User: The target is the flagellar protein FliL from Gammaproteobacteria.

Target sequence: MKKSVLMLICLLLIGNPVWAEDPQGVDNLYVDLYPAFIVNYGGKGRLRFFKTDVTVHLNSEGSVDSVEDHLPFIRNNLVLLFSKQTEEALMTREGKEQLRQAALETVQAVLKSEVGNVTIDNLLFTSFIIQK

Starting nanobody, numbered sequentially along the chain: QVQLVESGGGLVQAGGSLRLSCTASGRTFDIYYMAWFRQAPGKEREFLATVVWSRGKTYYMDSVKGRFTISRDKGKNTVYLQMDSLKPEDTAVYYCTADLYSGLISYYWGQGTQVTVSS

Predicted complex (target, then binder):
């Protein structure tokens, strides 16, 4: 009796793979905008650079191909955004968050224009290094 | 390291055409794509067009689509920008860029070439 009930519960749990259907499956839709962005900033004098790895998260309308097929276009628009940044803006948490939001909007605009839909819902800096 | 040298800038009448060239030298085997930007006096730098180096696929901003054509010659390590139907507002310094797969600095800028469109 107890063994049969436990087997039924286990079969129901196994037959309903909750851990395989975890909403984290949406999290497997991260796309890296490889390679890292390394952008010079600063005037004459010493070269300074800003380095970041950028990752985007696909929404339900997106696909890896929607991002990867347009990666050069996306990257050039992001380089333009990054090249406008001041050292002061990049050195604060508020400036980095404003940059992250601007980068998200930049990529969303490119994808809307080229794909017909906004195909991402988030953008992350997965590394963020400023070399003086 | 990669060095980029732009050429072909100059003075041209409105409605005219001009072809810019940019030659890459140094460690060019890693080039992913090359691109053109411009900066008009008192304005922010603007992205125009890019070409994927290996396959030649091109992308254009709406501001230049239909008037400008980007192309490349892999044998000469050279990217071109053919500019047709030029307008005075196209007056700017034009910059060539290259993005590489690897290296200490993966995004390189040329020194720029001046384009002036007279009315």
């Amino acid at each position: 009796m107890k063994k049969s009930v436990l087997m039924l519960i286990c079969l129901l749990l196994i037959g309903n793979p909750v851990w395989a259907e975890d909403p984290q499956g949406v999290d497997n839709l991260y796309v890296d905008l490889y390679p890292a962005f390394i952008v010079n900033y600063g005037g004459k004098g010493r070269l300074r650079f800003f380095k970041t790895d950028v990752t985007v998260h696909l929404n339900s309308e997106g696909s890896v191909d929607s991002v990867e097929d347009h990666l050069p276009f996306i990257r050039n628009n992001l380089v333009l955004l990054f090249s406008k940044q001041t050292e002061e803006a990049l050195m604060t948490r508020e400036g980095k968050e404003q940059l992250r939001q601007a980068a998200l909007e930049t990529v969303q605009a490119v994808l809307k224009s080229e794909v017909g839909n906004v195909t991402i819902d988030n953008l992350l800096f997965t590394s963020f290094i400023i070399q003086k | 390291q990669v060095q980029l040298v732009e050429s072909g800038g100059g003075l041209v009448q409105a409605g005219g055409s001009l072809r810019l060239s940019c030659t890459a030298s140094g460690r060019t085997f890693d080039i992913y794509y090359m691109a053109w930007f411009r900066q008009a006096p008192g304005k922010e730098r603007e992205f125009l067009a890019t070409v994927v180096w290996s396959r030649g696929k091109t992308y254009y901003m709406d501001s230049v689509k239909g008037r400008f054509t980007i192309s490349r010659d892999k044998g000469k390590n050279t990217v071109y920008l053919q500019m047709d139907s030029l307008k005075p507002e196209d007056t700017a310094v034009y910059y060539c860029t290259a993005d590489l797969y690897s290296g200490l600095i993966s995004y390189y800028w040329g020194q720029g070439t001046q384009v002036t469109v007279s009315s």

Structures and binding changes alike come from a computational model's assessment of each variant's interface, not from measurement.

Determine whether predicted binding rises after p.Asp99Glu and p.Tyr107Leu in the nanobody's CDR3.

Advisor: The starting nanobody has no reliable placement on FliL, so neither original residue has known contacts. No, predicted binding falls. This design cannot be placed either, leaving no structural explanation, and the start remains the parent sequence.

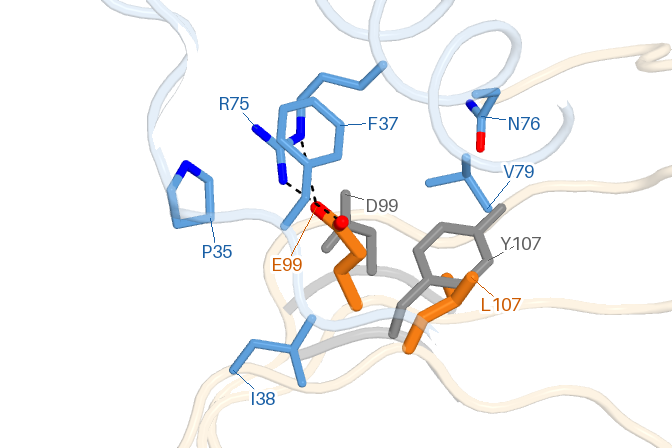
Mutations p.Asp99Glu and p.Tyr107Leu, with old side chains in gray, new ones in orange and target residues, including Ile38, Arg75 and Val79, in blue. Here and below, any dashes link polar atoms that lie close in one sampled model; a bond that most other predictions lack is treated as absent in the text.

User: Does p.Asp99Glu alone help or hurt?

Advisor: It hurts in the prediction, and the binding position stays uncertain. Glutamate keeps the charge but adds a methylene group, so side-chain length may matter here.

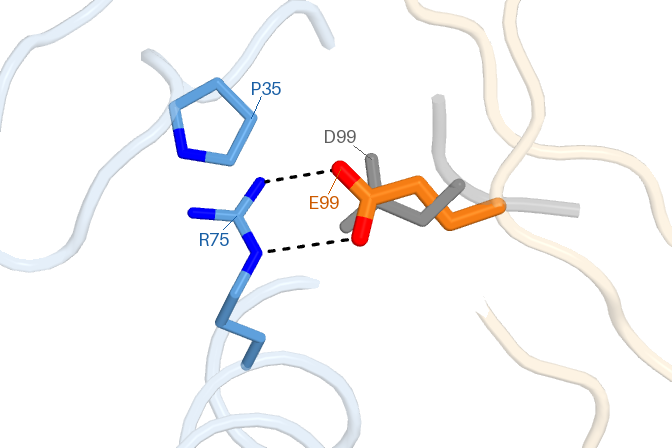
Mutation p.Asp99Glu with target Pro35 and Arg75.

User: Report the expected binding outcome of p.Tyr33Lys, in CDR1, relative to the parent sequence.

Advisor: Tyr33 has no dependable contacts in the parent sequence. Binding is likely impaired. An aromatic ring gives way to a flexible, positively charged chain, but without a credible complex the cause is unclear.

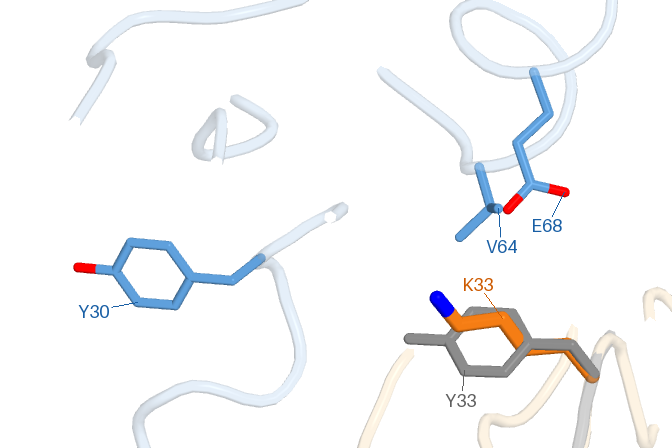
Mutation p.Tyr33Lys, with the old binder laid onto the new pose, and target Tyr30, Val64 and Glu68.

User: Determine whether binding rises after p.Tyr59Phe in CDR2 together with p.Tyr107Thr in CDR3.

Advisor: Neither tyrosine has an identifiable partner beforehand. Yes, predicted binding rises sharply, and the nanobody now takes a defined position. Phe59 rests against target His70 and Phe73, while Thr107 grazes target Ile38 and Val79. Losing a hydroxyl may suit the aromatic patch, and a smaller residue at 107 may let CDR3 approach, but this design cannot separate the two. It becomes the parent sequence.

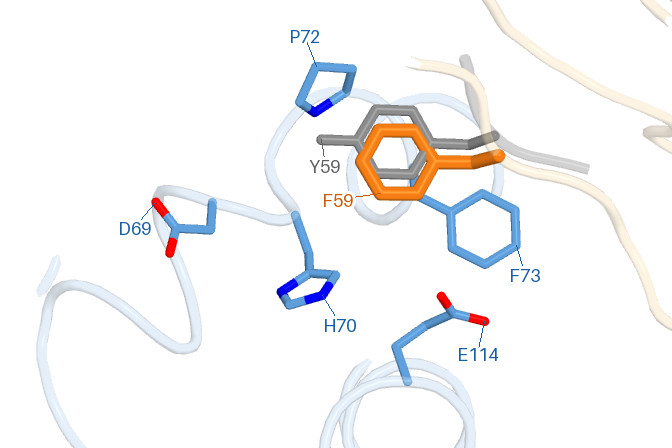
Mutation p.Tyr59Phe with target His70, Pro72 and Phe73.

User: Does p.Tyr101Phe, in CDR3, help or hurt?

Advisor: Tyr101 only brushes target Pro35. The mutation is predicted to hurt. Phe101 keeps the same faint contact, so the contacts do not explain why the hydroxyl is preferred.

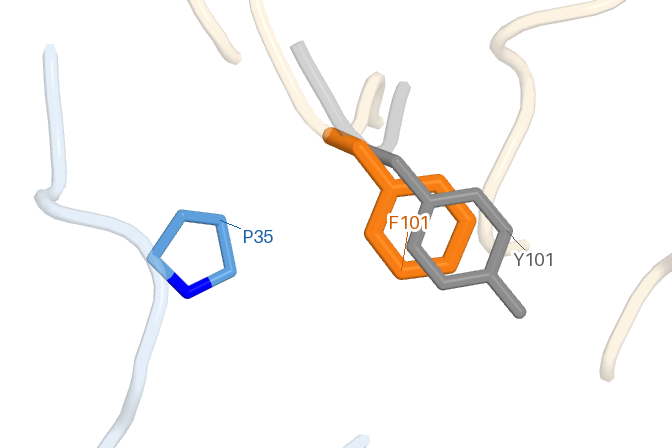
Mutation p.Tyr101Phe with target Pro35.

User: Report the expected outcome of p.Val52Ile with p.Tyr101Leu.

Advisor: Val52, in CDR2, lies against target Pro72, and Tyr101 skims target Pro35. Binding is likely much impaired relative to the parent sequence, and the defined pose is lost. Isoleucine may crowd the target helix, or position 101 may need its tyrosine; either mutation could be responsible.

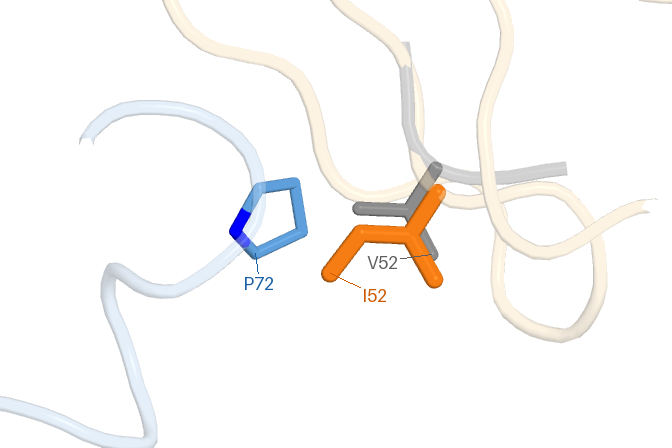
Mutation p.Val52Ile with target Pro72.

User: Determine whether binding rises after p.Gly103Ile.

Advisor: Gly103, in CDR3, makes marginal contact with target Ile38. No, predicted binding falls steeply, with no reliable placement. Glycine allows tight turns that a branched residue resists, so the mutation may distort the loop.

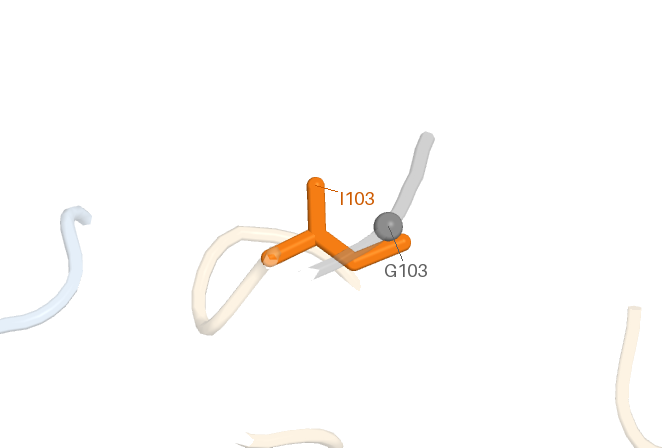
Mutation p.Gly103Ile laid onto the parent sequence's pose, with no target residue near enough to draw.

User: Does the reversion p.Phe59Tyr help or hurt?

Advisor: Phe59 sits against target His70 and Phe73. The reversion hurts predicted binding. Tyr59 keeps both contacts and adds a hydrogen bond to the backbone of target Asp69, which perhaps fails to repay the cost of stripping water from the hydroxyl.

This design differs from the start only by p.Tyr107Thr and still has a defined pose. Thr107 is therefore enough to establish the modelled complex, and Phe59 improves it. Both stay.

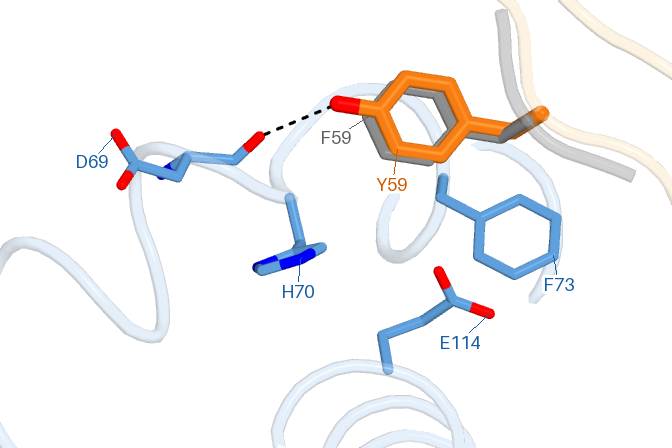
Mutation p.Phe59Tyr with target Asp69, His70 and Phe73.

User: Report the expected outcome of p.Tyr32Phe with p.Tyr33Phe, both in CDR1.

Advisor: Both tyrosines lean on target Pro72. Tyr33 also meets target Arg75 and Asn76, forming a hydrogen bond with the arginine. Binding is likely impaired relative to the parent sequence. Phe33 keeps the packing but loses that bond, Phe32 shifts to target Leu71, and the nanobody's Phe37 gains contact with target Asn76. The missing bond is a plausible cause, although neither mutation is isolated.

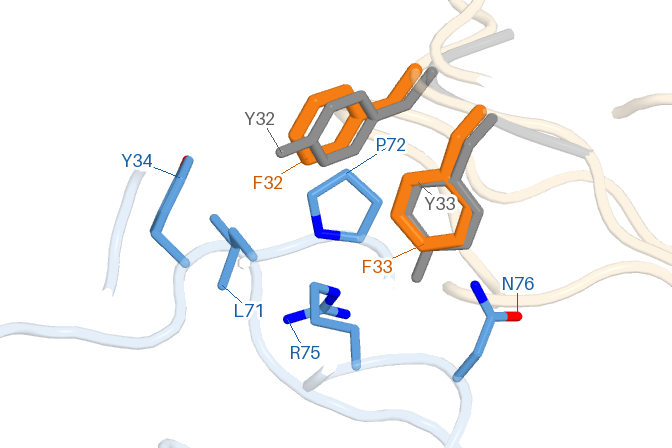
Mutations p.Tyr32Phe and p.Tyr33Phe with target Leu71, Pro72, Arg75 and Asn76.

User: Determine whether binding rises after p.Phe59Tyr combined with p.Ser106Glu.

Advisor: Phe59 contacts target His70 and Phe73. Ser106, in CDR3, forms hydrogen bonds to the backbone of target Ile38 through both its own backbone and its hydroxyl. No, predicted binding falls greatly, and the pose becomes uncertain. Since p.Phe59Tyr alone is milder, Glu106 appears to add damage, perhaps because its long, charged side chain cannot donate serine's hydrogen bond.

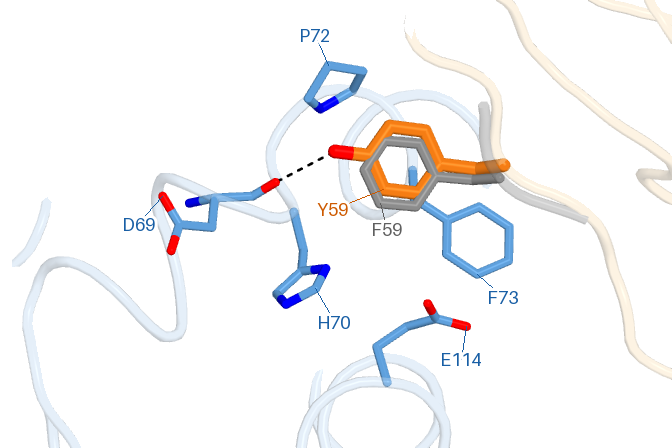
Mutation p.Phe59Tyr with target Asp69, His70, Pro72 and Phe73.

User: Does p.Ser106Ile help or hurt?

Advisor: Ser106 pairs with the target strand at Ile38. The mutation is predicted to hurt badly, leaving no trustworthy complex. Isoleucine has no hydroxyl, and its bulk may hold the two backbones apart.

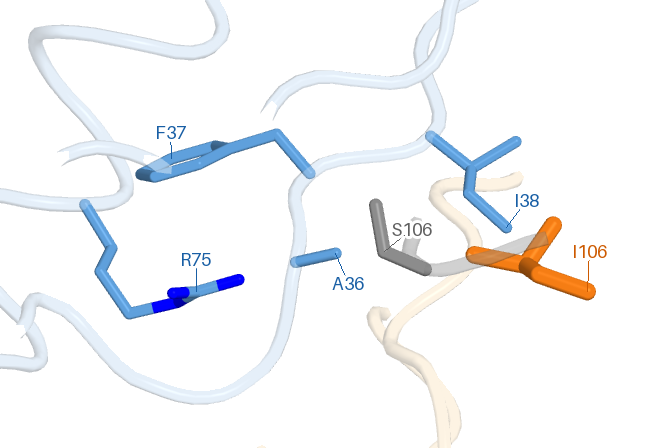
Mutation p.Ser106Ile with target Ala36, Phe37, Ile38 and Arg75.

User: Report the expected outcome of p.Lys57Thr with p.Phe59Leu, both in CDR2.

Advisor: Lys57 just reaches target Asp69, while Phe59 covers target His70 and Phe73. Binding is likely far weaker than for the parent sequence, and the nanobody has no settled position. Leucine may fit those rings less well than a flat aromatic side chain, but losing a positive charge near the aspartate could also contribute.

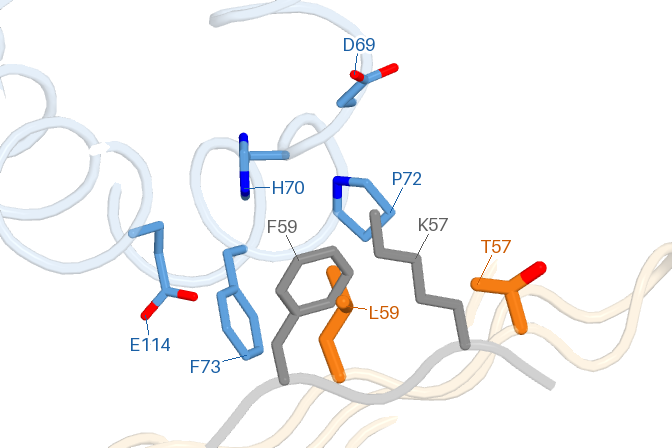
Mutations p.Lys57Thr and p.Phe59Leu with target Asp69, His70 and Phe73.

User: Determine whether binding rises after p.Phe59Leu with p.Leu104Val.

Advisor: Phe59 has the same ring contacts, and Leu104, in CDR3, lightly touches target Ile38. No, predicted binding falls sharply, and no dependable pose remains. Both designs containing Leu59 fare poorly, which suggests a need for an aromatic ring, though each carries another mutation that could explain its loss.

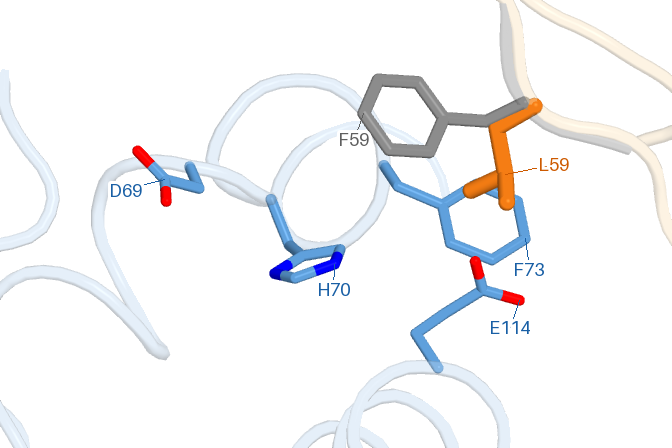
Mutation p.Phe59Leu laid onto the parent sequence's pose, with target Asp69, His70 and Phe73.

User: Does p.Ser106Thr help or hurt?

Advisor: The Ser106 hydroxyl bonds to the backbone of target Ile38. The mutation hurts predicted binding severely, and the placement becomes unreliable. Threonine retains a hydroxyl, so that group alone is insufficient. The extra methyl probably crowds the site or turns the hydroxyl away from its partner.

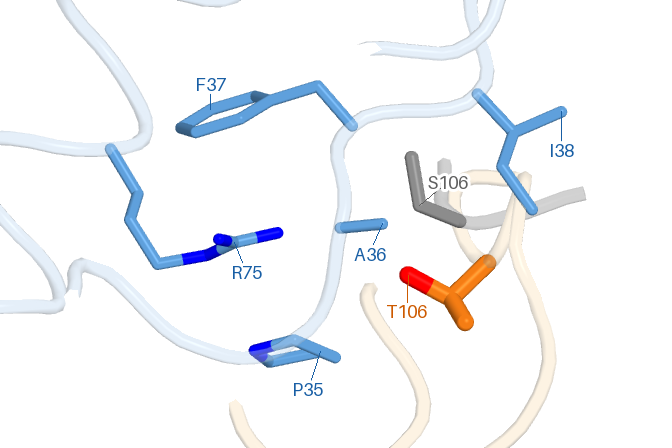
Mutation p.Ser106Thr laid onto the parent sequence's pose, with target Ala36, Phe37 and Ile38.

User: Report the expected outcome of p.Gly103Val.

Advisor: Gly103 scarcely meets target Ile38. Binding is likely greatly impaired relative to the parent sequence, with no clear pose. Valine is smaller than isoleucine but also branches next to the backbone, so both results fit a loop that needs glycine's flexibility or small size.

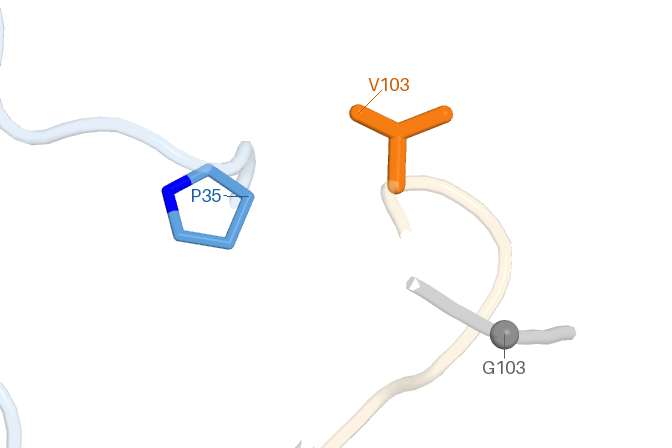
Mutation p.Gly103Val laid onto the parent sequence's pose, with target Pro35.

User: Determine whether binding rises after p.Ser106Arg.

Advisor: Ser106 ties CDR3 to the backbone of target Ile38. No, predicted binding falls steeply, and the complex is no longer well defined. Acidic, hydrophobic, polar and basic replacements all accompany large losses here. Each is bigger than serine, which points to limited room more than to charge.

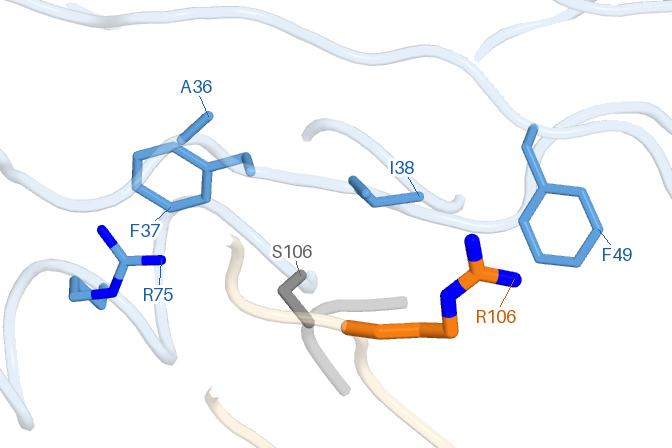
Mutation p.Ser106Arg with target Phe37, Ile38, Phe49 and Arg75.

User: Does p.Ile105Leu, in CDR3, help or hurt?

Advisor: Ile105 nestles against target Ile38. The mutation is predicted to help. Leu105 keeps that contact, and neighbouring Ser106 gains packing against target Phe37. Moving the side-chain branch away from the backbone may let the loop settle more closely along the target strand. This mutation is carried forward.

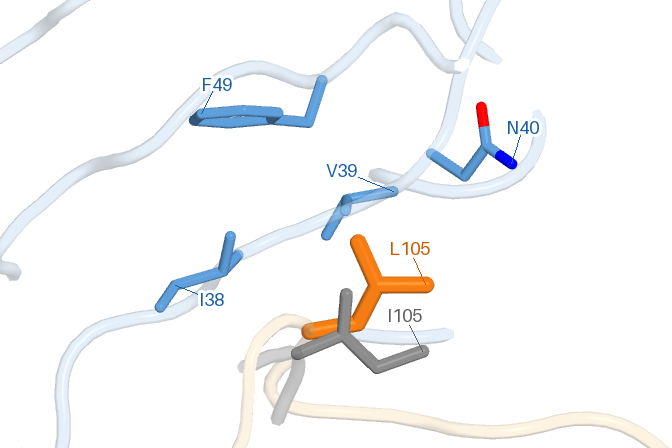
Mutation p.Ile105Leu with target Ile38, Val39, Asn40 and Phe49.

User: Which design is best overall?

Advisor: The one combining p.Tyr59Phe, p.Ile105Leu and p.Tyr107Thr. Its predicted binding is far better than the start's, and its interface is modelled with confidence.

Final sequence: QVQLVESGGGLVQAGGSLRLSCTASGRTFDIYYMAWFRQAPGKEREFLATVVWSRGKTFYMDSVKGRFTISRDKGKNTVYLQMDSLKPEDTAVYYCTADLYSGLLSTYWGQGTQVTVSS

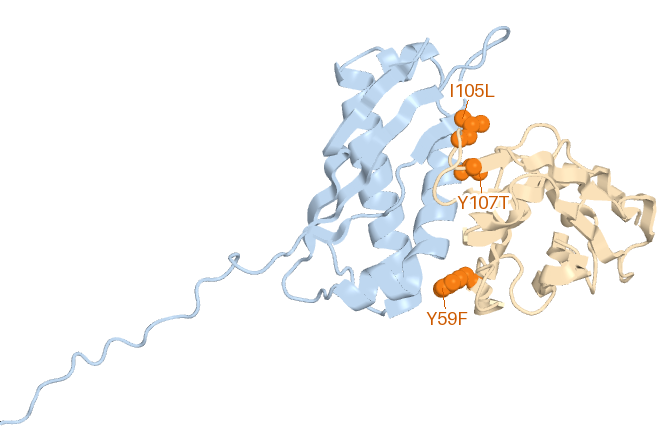
The whole final complex, with the target in pale blue, the nanobody in pale orange and side chains that differ from the start as orange spheres.

User: What does this target want from a binder?

Advisor: Along the target strand at Phe37 and Ile38, the predictions favor a close-fitting CDR3, with leucine at 105 for hydrophobic packing and serine at 106 for hydrogen bonds to the backbone. At 107, compact threonine is preferred to tyrosine and rests on target Val79.

On the helical surface, they favor aromatic residues. Nanobody Phe59 covers target His70, Pro72 and Phe73, Tyr32 meets target Pro35 and Pro72, and Tyr33 hydrogen-bonds to target Arg75. That arginine also forms a salt bridge with nanobody Asp99, while nanobody Thr50 bonds to target Asn76 and Val52 lies against target Pro72.

The framework contributes too, although no design varies it. Its Phe47 and Met61 contact target Phe73, its Phe37 and Arg45 contact target Leu80, and its Glu44 forms a salt bridge with target Lys84.

The predictions argue against enlarging the nanobody's Ser106, putting branched residues at Gly103, adding a hydroxyl to Phe59, or removing the hydroxyls from Tyr101 or the Tyr32 and Tyr33 pair. Glu99 and Lys33 are disfavored in the starting sequence, while the evidence against Leu59 comes only from paired mutations.